The binder covered a surface of the target, a bacterial plasmid stabilization system protein, where a helical face meets an exposed strand edge.

Target sequence: MKIVLSNRAIDALTNSPPSTQRAFEKQLRFLAHNLHHPSLRAKKYRETEELWQARVNRNWRFYFKIVGDAYIITDVIAHPK

Starting minibinder, 69 residues: QIYARYTFEVERENGIVRVRVFDEDGNLVAEEEAPEPSAMIIFRDSNGEPFAVFFPETGMTAVKTRDDQ

Here is the predicted structure of the unmutated complex.
């Protein structure tokens, strides 16, 4: 599976701390191999949009869609509640 | 198509990682380098907009979606 970033996601990632960038890389590696890897905590977030949520680390989440052979990362967000 | 396809050529020497990015036609569209360790290398177009990233520790790549319309 290929990893593709939206403009919002790439901007958020490039402005995030290096520790978050390293955590995100690790999570993306898990995602590329196994959507159900327990570290991801991946779950459907909005079924009508087929949007998924997964964990980056304690304070960061990312959101994605599955389209063809790609995971489209739509957002990377700090401070989710 | 949702994304453009790129080829990434990686060279590592003297604690420096250098990455060249080629488009589907084989044109060099970006080249960046960073010291090791680095979390990621960002590739920017002529407008300064990021379009791809390379993660030196794993060799993973990610690319921007194509602009719609």
């Amino acid at each position: 599976m290929k990893i593709v970033l939206s403009n919002r996601a790439i901007d958020a990632l490039t402005n995030s701390p290096p520790s978050t960038q390293r955590a995100f890389e690790k999570q993306l590696r898990f995602l590329a191999h196994n959507l159900h890897h327990p570290s991801l905590r991946a779950k459907k977030y909005r079924e009508t949009e087929e949007l998924w949520q997964a964990r980056v680390n304690r304070n960061w989440r990312f959101y994605f869609k599955i389209v063809g052979d790609a995971y489209i990362i739509t957002d990377v967000i700090a401070h989710p509640k | 198509q949702i994304y453009a396809r790129y080829t990434f050529e990686v060279e590592r020497e003297n604690g420096i990682v250098r990455v060249r990015v080629f488009d589907e036609d084989g044109n060099l569209v970006a080249e960046e380098e960073a010291p090791e360790p680095s979390a990621m290398i960002i590739f920017r177009d002529s407008n300064g907009e990021p379009f791809a990233v390379f993660f030196p520790e794993t060799g993973m790549t990610a690319v921007k979606t194509r602009d719609d319309q």

At the outset, binder V63 and T65 paired backbone to backbone with the target strand running from I3 to L5, while binder A39, M40, I42 and F55 lay against the helices. Every structure and binding effect described here was computed, not measured. Each trial was compared with the incumbent, the best design up to that point.

## Trial 1: A62→R

Predicted affinity after A62→R stood far below that of the starting design. The alanine had nestled against target I3 and L5, and the variant could not be placed reliably. A long, charged side chain probably did not fit this tight, nonpolar spot.

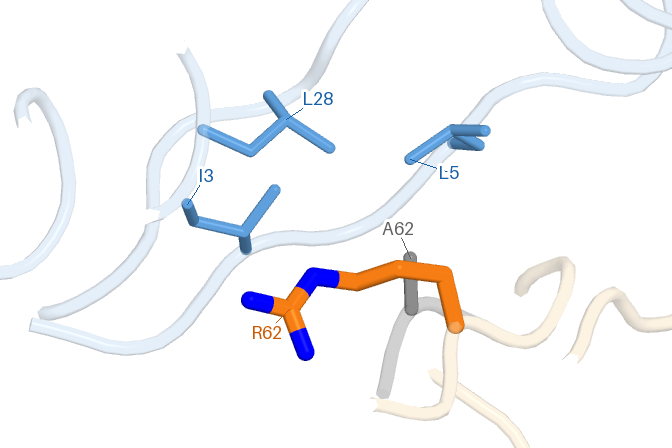
A62→R, with the old side chain in gray, the new one in orange and target I3, L5 and L28 in blue. Each close-up shows one of several predicted models, with close polar atoms joined by dashes; some don't hold up in repeat predictions, and the text doesn't count them.

## Trial 2: I42→Y

Once I42→Y was made, the binder was expected to grip about as tightly as the incumbent, which stayed. Tyrosine kept the isoleucine's contact with target T14 and reached target I10, but binder M40 lost touch with T14. The gain and loss may have cancelled.

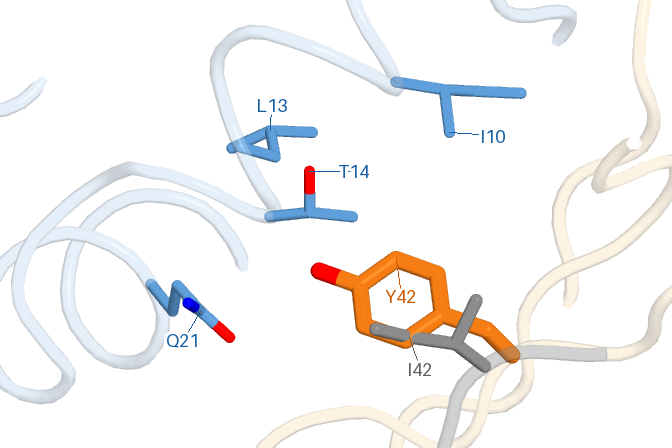
I42→Y beside target I10, L13, T14 and Q21.

## Trial 3: V53→R

The V53→R mutant was predicted to bind far less avidly than the incumbent. The valine had only grazed target L5, yet arginine left no dependable model of the complex. Forcing bulk and charge into nonpolar surroundings was a likely cause.

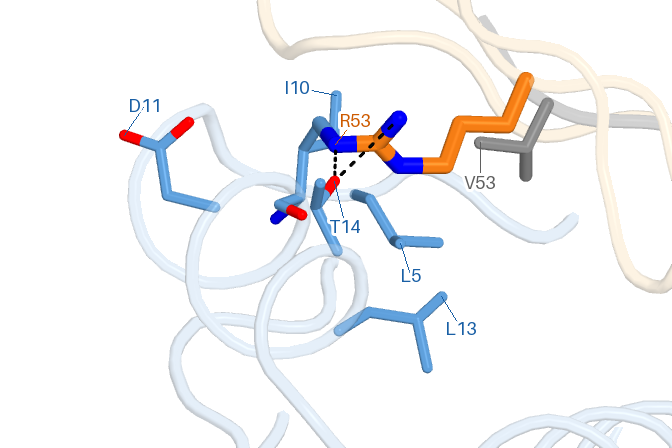
V53→R with target L5, I10, D11, L13 and T14.

## Trial 4: I2→M/F55→Y/K64→N

Computed affinity after I2→M/F55→Y/K64→N fell far below the incumbent's. Binder I2 had rested on target V67 and I72, and binder F55 on target E25, while binder K64 had brushed target V4, L5 and N7. The variant's placement was uncertain, and no single substitution could be blamed.

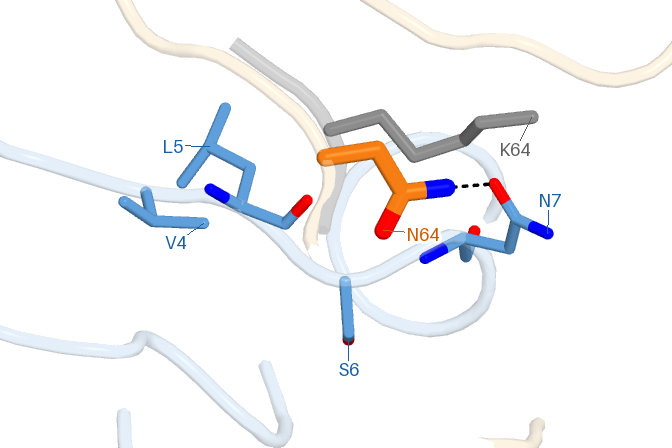
K64→N near target V4, L5, S6 and N7.

## Trial 5: A39→S

With A39→S, the modelled grip was about as tight as the incumbent's. Alanine had sat against target P18 and Q21, whereas serine hydrogen-bonded to Q21. This seemed an even exchange between small side chains, and the alanine was retained.

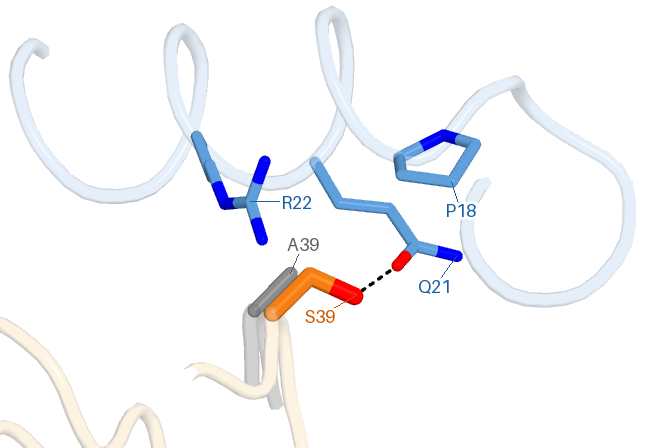
A39→S facing target P18, Q21 and R22.

## Trial 6: K64→W

The K64→W mutant was expected to bind much less avidly than the incumbent, and it gave no trustworthy complex. The lysine's faint contacts with target V4, L5 and N7 did not explain so large a loss. Tryptophan may have disturbed the strand pairing on either side of it.

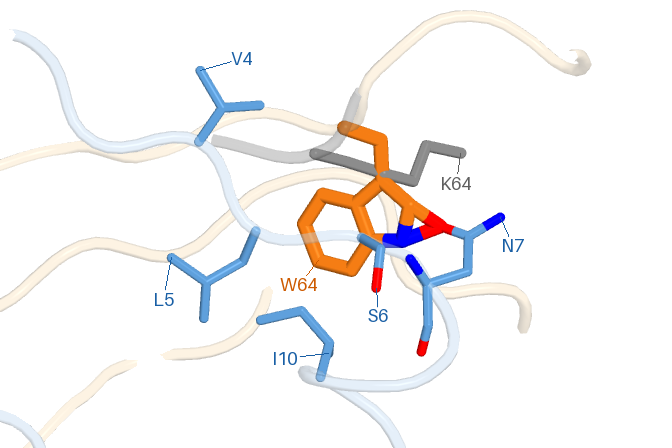
K64→W alongside target V4, L5, S6, N7 and I10.

## Trial 7: F55→D

Affinity after F55→D was predicted to lie far below the incumbent's. The phenylalanine ring had leaned on target E25, and the variant had no reliable binding position. Aspartate removed nonpolar surface and would plausibly have been repelled by that glutamate.

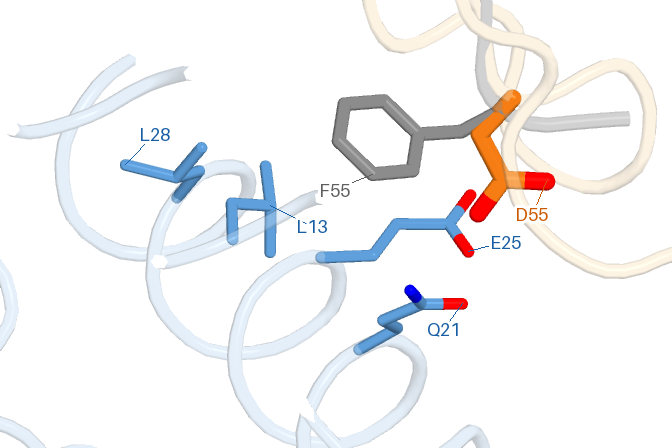
The F55→D variant laid onto the earlier design's pose, with target L13, Q21, E25 and L28.

## Trial 8: I2→M

Once I2→M was made alone, the binder was predicted to grip more loosely than the incumbent. Branched isoleucine perhaps fitted target V67 and I72 better than flexible methionine, whose contacts remained uncertain. The loss was smaller than in trial 4, suggesting that at least one of the other substitutions there had also hurt.

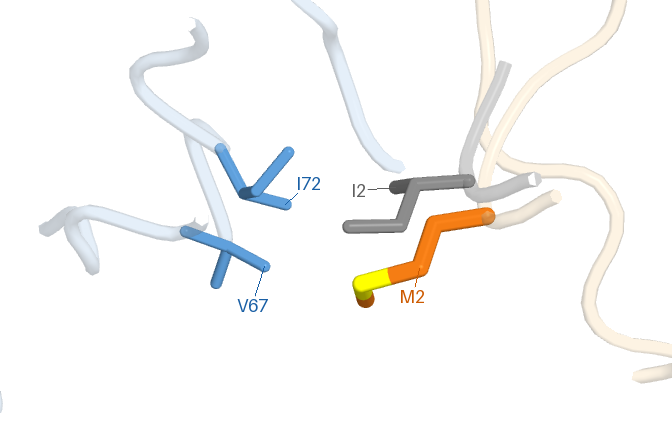
I2→M next to target V67 and I72.

## Trial 9: R5→P/A39→M/E57→R

The R5→P/A39→M/E57→R mutant was computed to bind less avidly than the incumbent. It gave up binder R5's salt bridge to target D69, enlarged the side chain facing target P18 and Q21, and reversed a negative charge near target E25. With the substitutions made together and no convincing structure, their effects could not be separated.

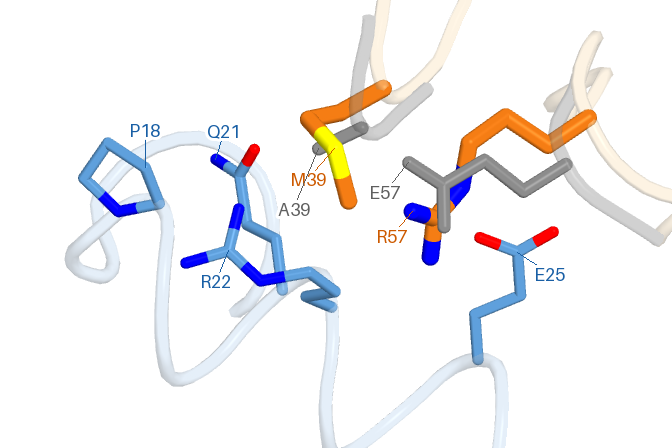
A39→M/E57→R with target P18, Q21, R22 and E25.

## Trial 10: Y3→K/E57→Y/T58→I

Modelled affinity after Y3→K/E57→Y/T58→I stood about level with that of the incumbent, which was kept. Lysine lost binder Y3's contacts with target K2, V4, D69 and A70. Binder Y57 lay against target E25 where like charges had met, and binder I58 gave up a side-chain hydrogen bond to E25 but reached target L28. The binder also shifted as a whole, and the changes apparently balanced out.

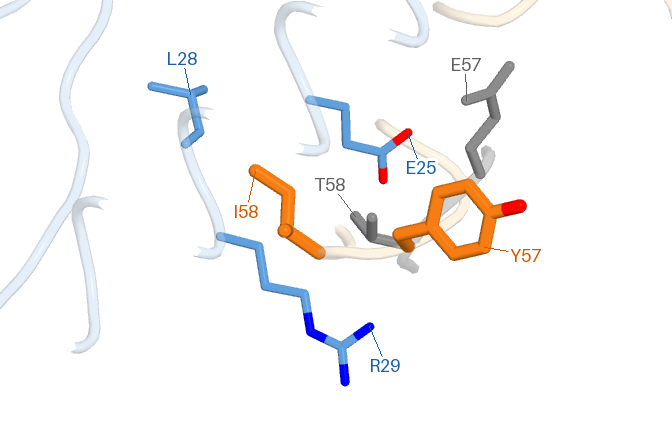
E57→Y/T58→I near target E25, L28 and R29, with the old binder laid onto the new pose.

## Trial 11: M40→F

With M40→F, the expected grip was looser than the incumbent's. Methionine had fitted among target L13, T14 and Q21, but the variant's position was unresolved. A rigid aromatic ring may have been the wrong shape for that hollow.

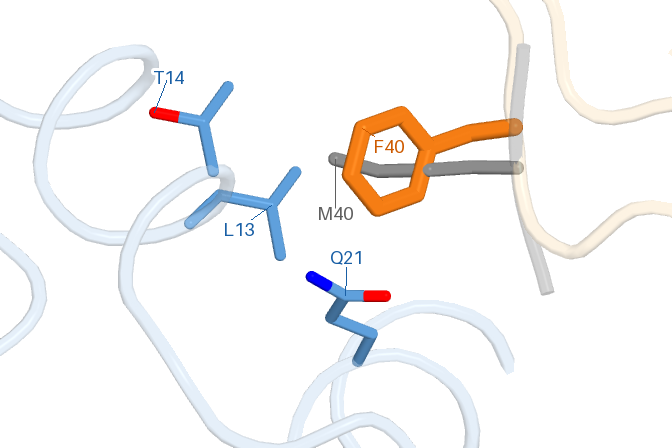
M40→F among target L13, T14 and Q21.

## Trial 12: K64→L

The K64→L mutant was predicted to bind less avidly than the incumbent, with no credible complex to inspect. Lysine had only skimmed target V4, L5 and N7, yet every variant replacing it had lost ground. The contacts did not reveal why.

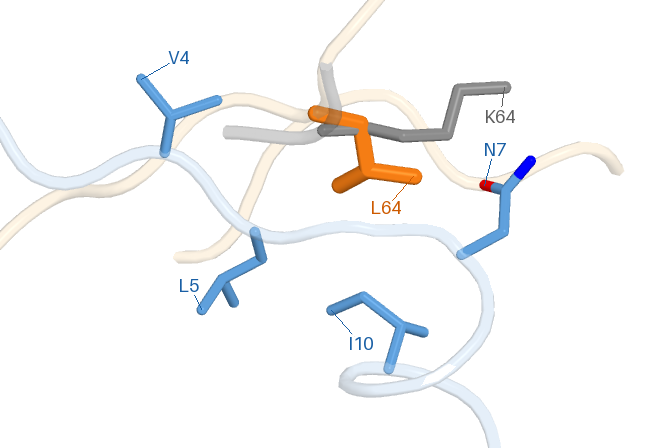
K64→L beside target V4, L5, N7 and I10.

## Trial 13: P37→S

Predicted affinity after P37→S stood far above the incumbent's, and the variant took its place. Proline had made no lasting contact, whereas serine's backbone hydrogen-bonded to target R22, which now also met binder A39. Removing the proline ring probably let the loop settle against the helix.

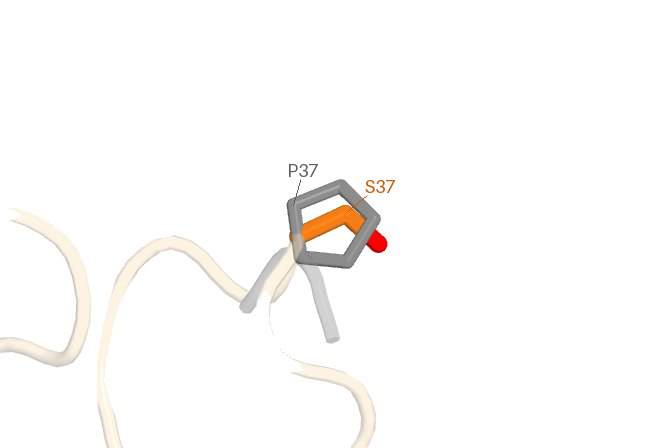
P37→S, with no target residue close enough to be drawn.

## Trial 14: I42→T

Once I42→T was added, the binder was expected to grip more tightly than the incumbent, and the substitution was carried forward. A hydrogen bond to target T14 replaced isoleucine's packing there. Salt bridges formed from binder R44 to target D11 and from binder E57 to target R22, and binder E49 no longer sat near the like-charged D11. These gains seemed to outweigh lost contacts with target V67 and L28.

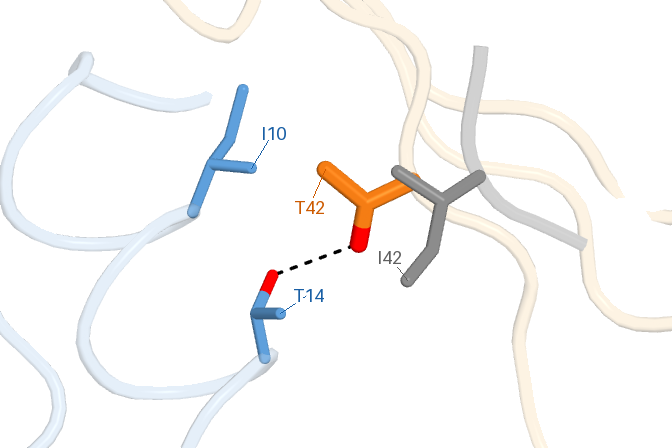
I42→T facing target I10 and T14.

## Trial 15: A39→N

The A39→N mutant was modelled as binding far less avidly than the incumbent. Asparagine kept alanine's contacts with target P18, Q21 and R22 and added hydrogen bonds to them. However, target R22 lost its hydrogen bond to binder S37 and its salt bridge to binder E57, which again sat near target E25. The larger side chain appeared to displace better interactions than it supplied.

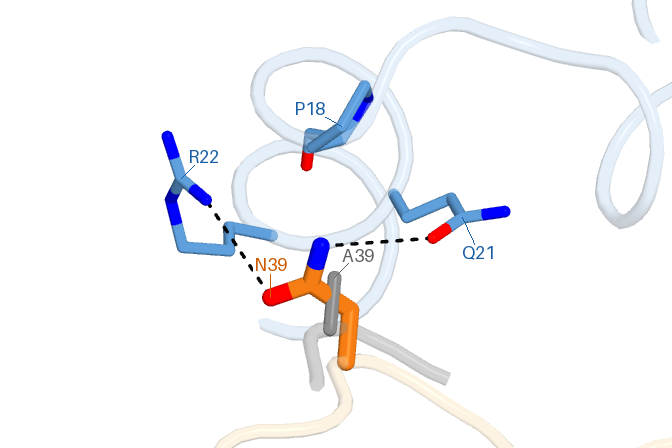
A39→N against target P18, Q21 and R22.

## Trial 16: M40→G

Computed affinity after M40→G dropped far below the incumbent's. Where methionine had covered target L13, T14 and Q21, glycine scarcely reached Q21. Binder T42's hydrogen bond and the salt bridges of binder R44 and E57 also vanished, suggesting that filling this hollow helped align the surrounding polar contacts.

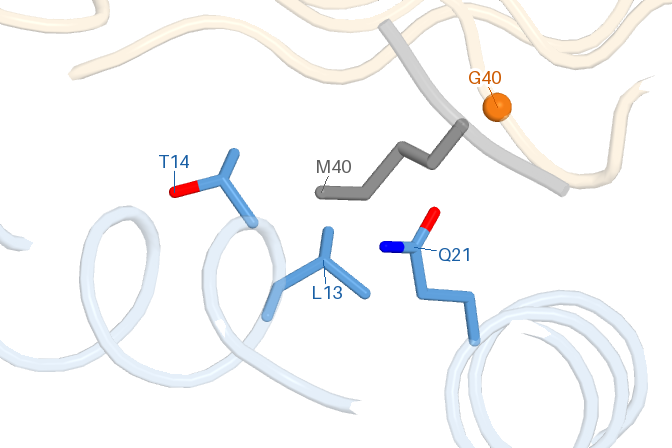
M40→G with target L13, T14 and Q21.

## Trial 17: A39→S/M40→L/T65→V

With A39→S/M40→L/T65→V, the binder was predicted to grip more tightly than the incumbent and replaced it. Serine added a hydrogen bond to target Q21, and leucine preserved methionine's contacts with target L13, T14 and Q21. Valine kept threonine's contact with target V4 and backbone pairing with L5 while reaching target I72. Elsewhere, binder E49 hydrogen-bonded to target N7 and binder F55 met target L13. No one substitution could be credited, although A39→S alone had been about neutral in the starting design.

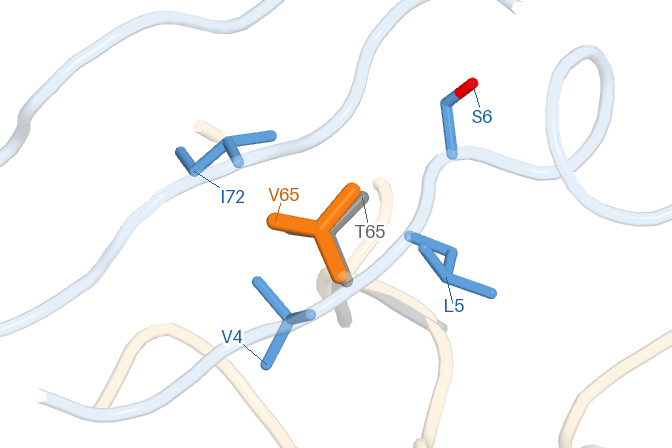
T65→V near target V4, L5, S6 and I72.

## What the predictions favored

The best design overall carried P37→S/A39→S/M40→L/I42→T/T65→V. Its predicted binding ranked far above that of the start, and its interface was modelled with confidence.

Final sequence: QIYARYTFEVERENGIVRVRVFDEDGNLVAEEEAPESSSLITFRDSNGEPFAVFFPETGMTAVKVRDDQ

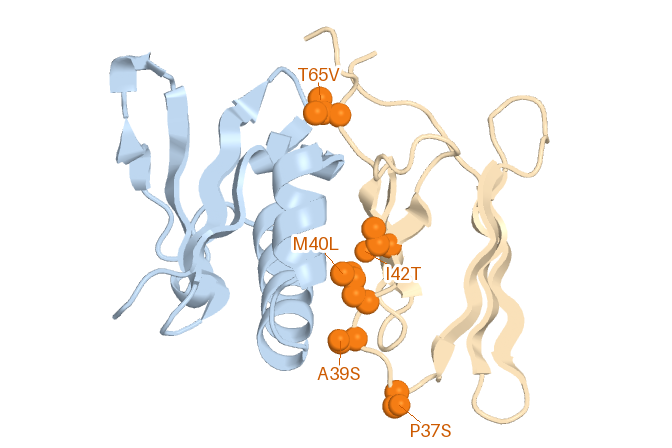
The whole final complex, with the target in pale blue, the binder in pale orange and the side chains that differ from the start as orange spheres.

Along the target's strand edge, the predictions favored backbone pairing through binder positions 63 and 65, a small side chain at 62 against target L5, and isoleucine at 2 against target I72. Over the helices, they favored an aliphatic residue such as methionine or leucine at binder position 40, with nonpolar V53 and F55 nearby. Around this core they preferred threonine at 42 for target T14, serine over proline at 37 for target R22, and alanine or serine at 39, while binder R44 and E57 complemented the charges of target D11 and R22.

The binder changes to avoid, on these predictions, were arginine at 53 or 62, aspartate at 55, glycine or phenylalanine at 40, a large hydrophobic replacement for K64, and asparagine at 39, whose extra hydrogen bonds came at the expense of existing links to target R22.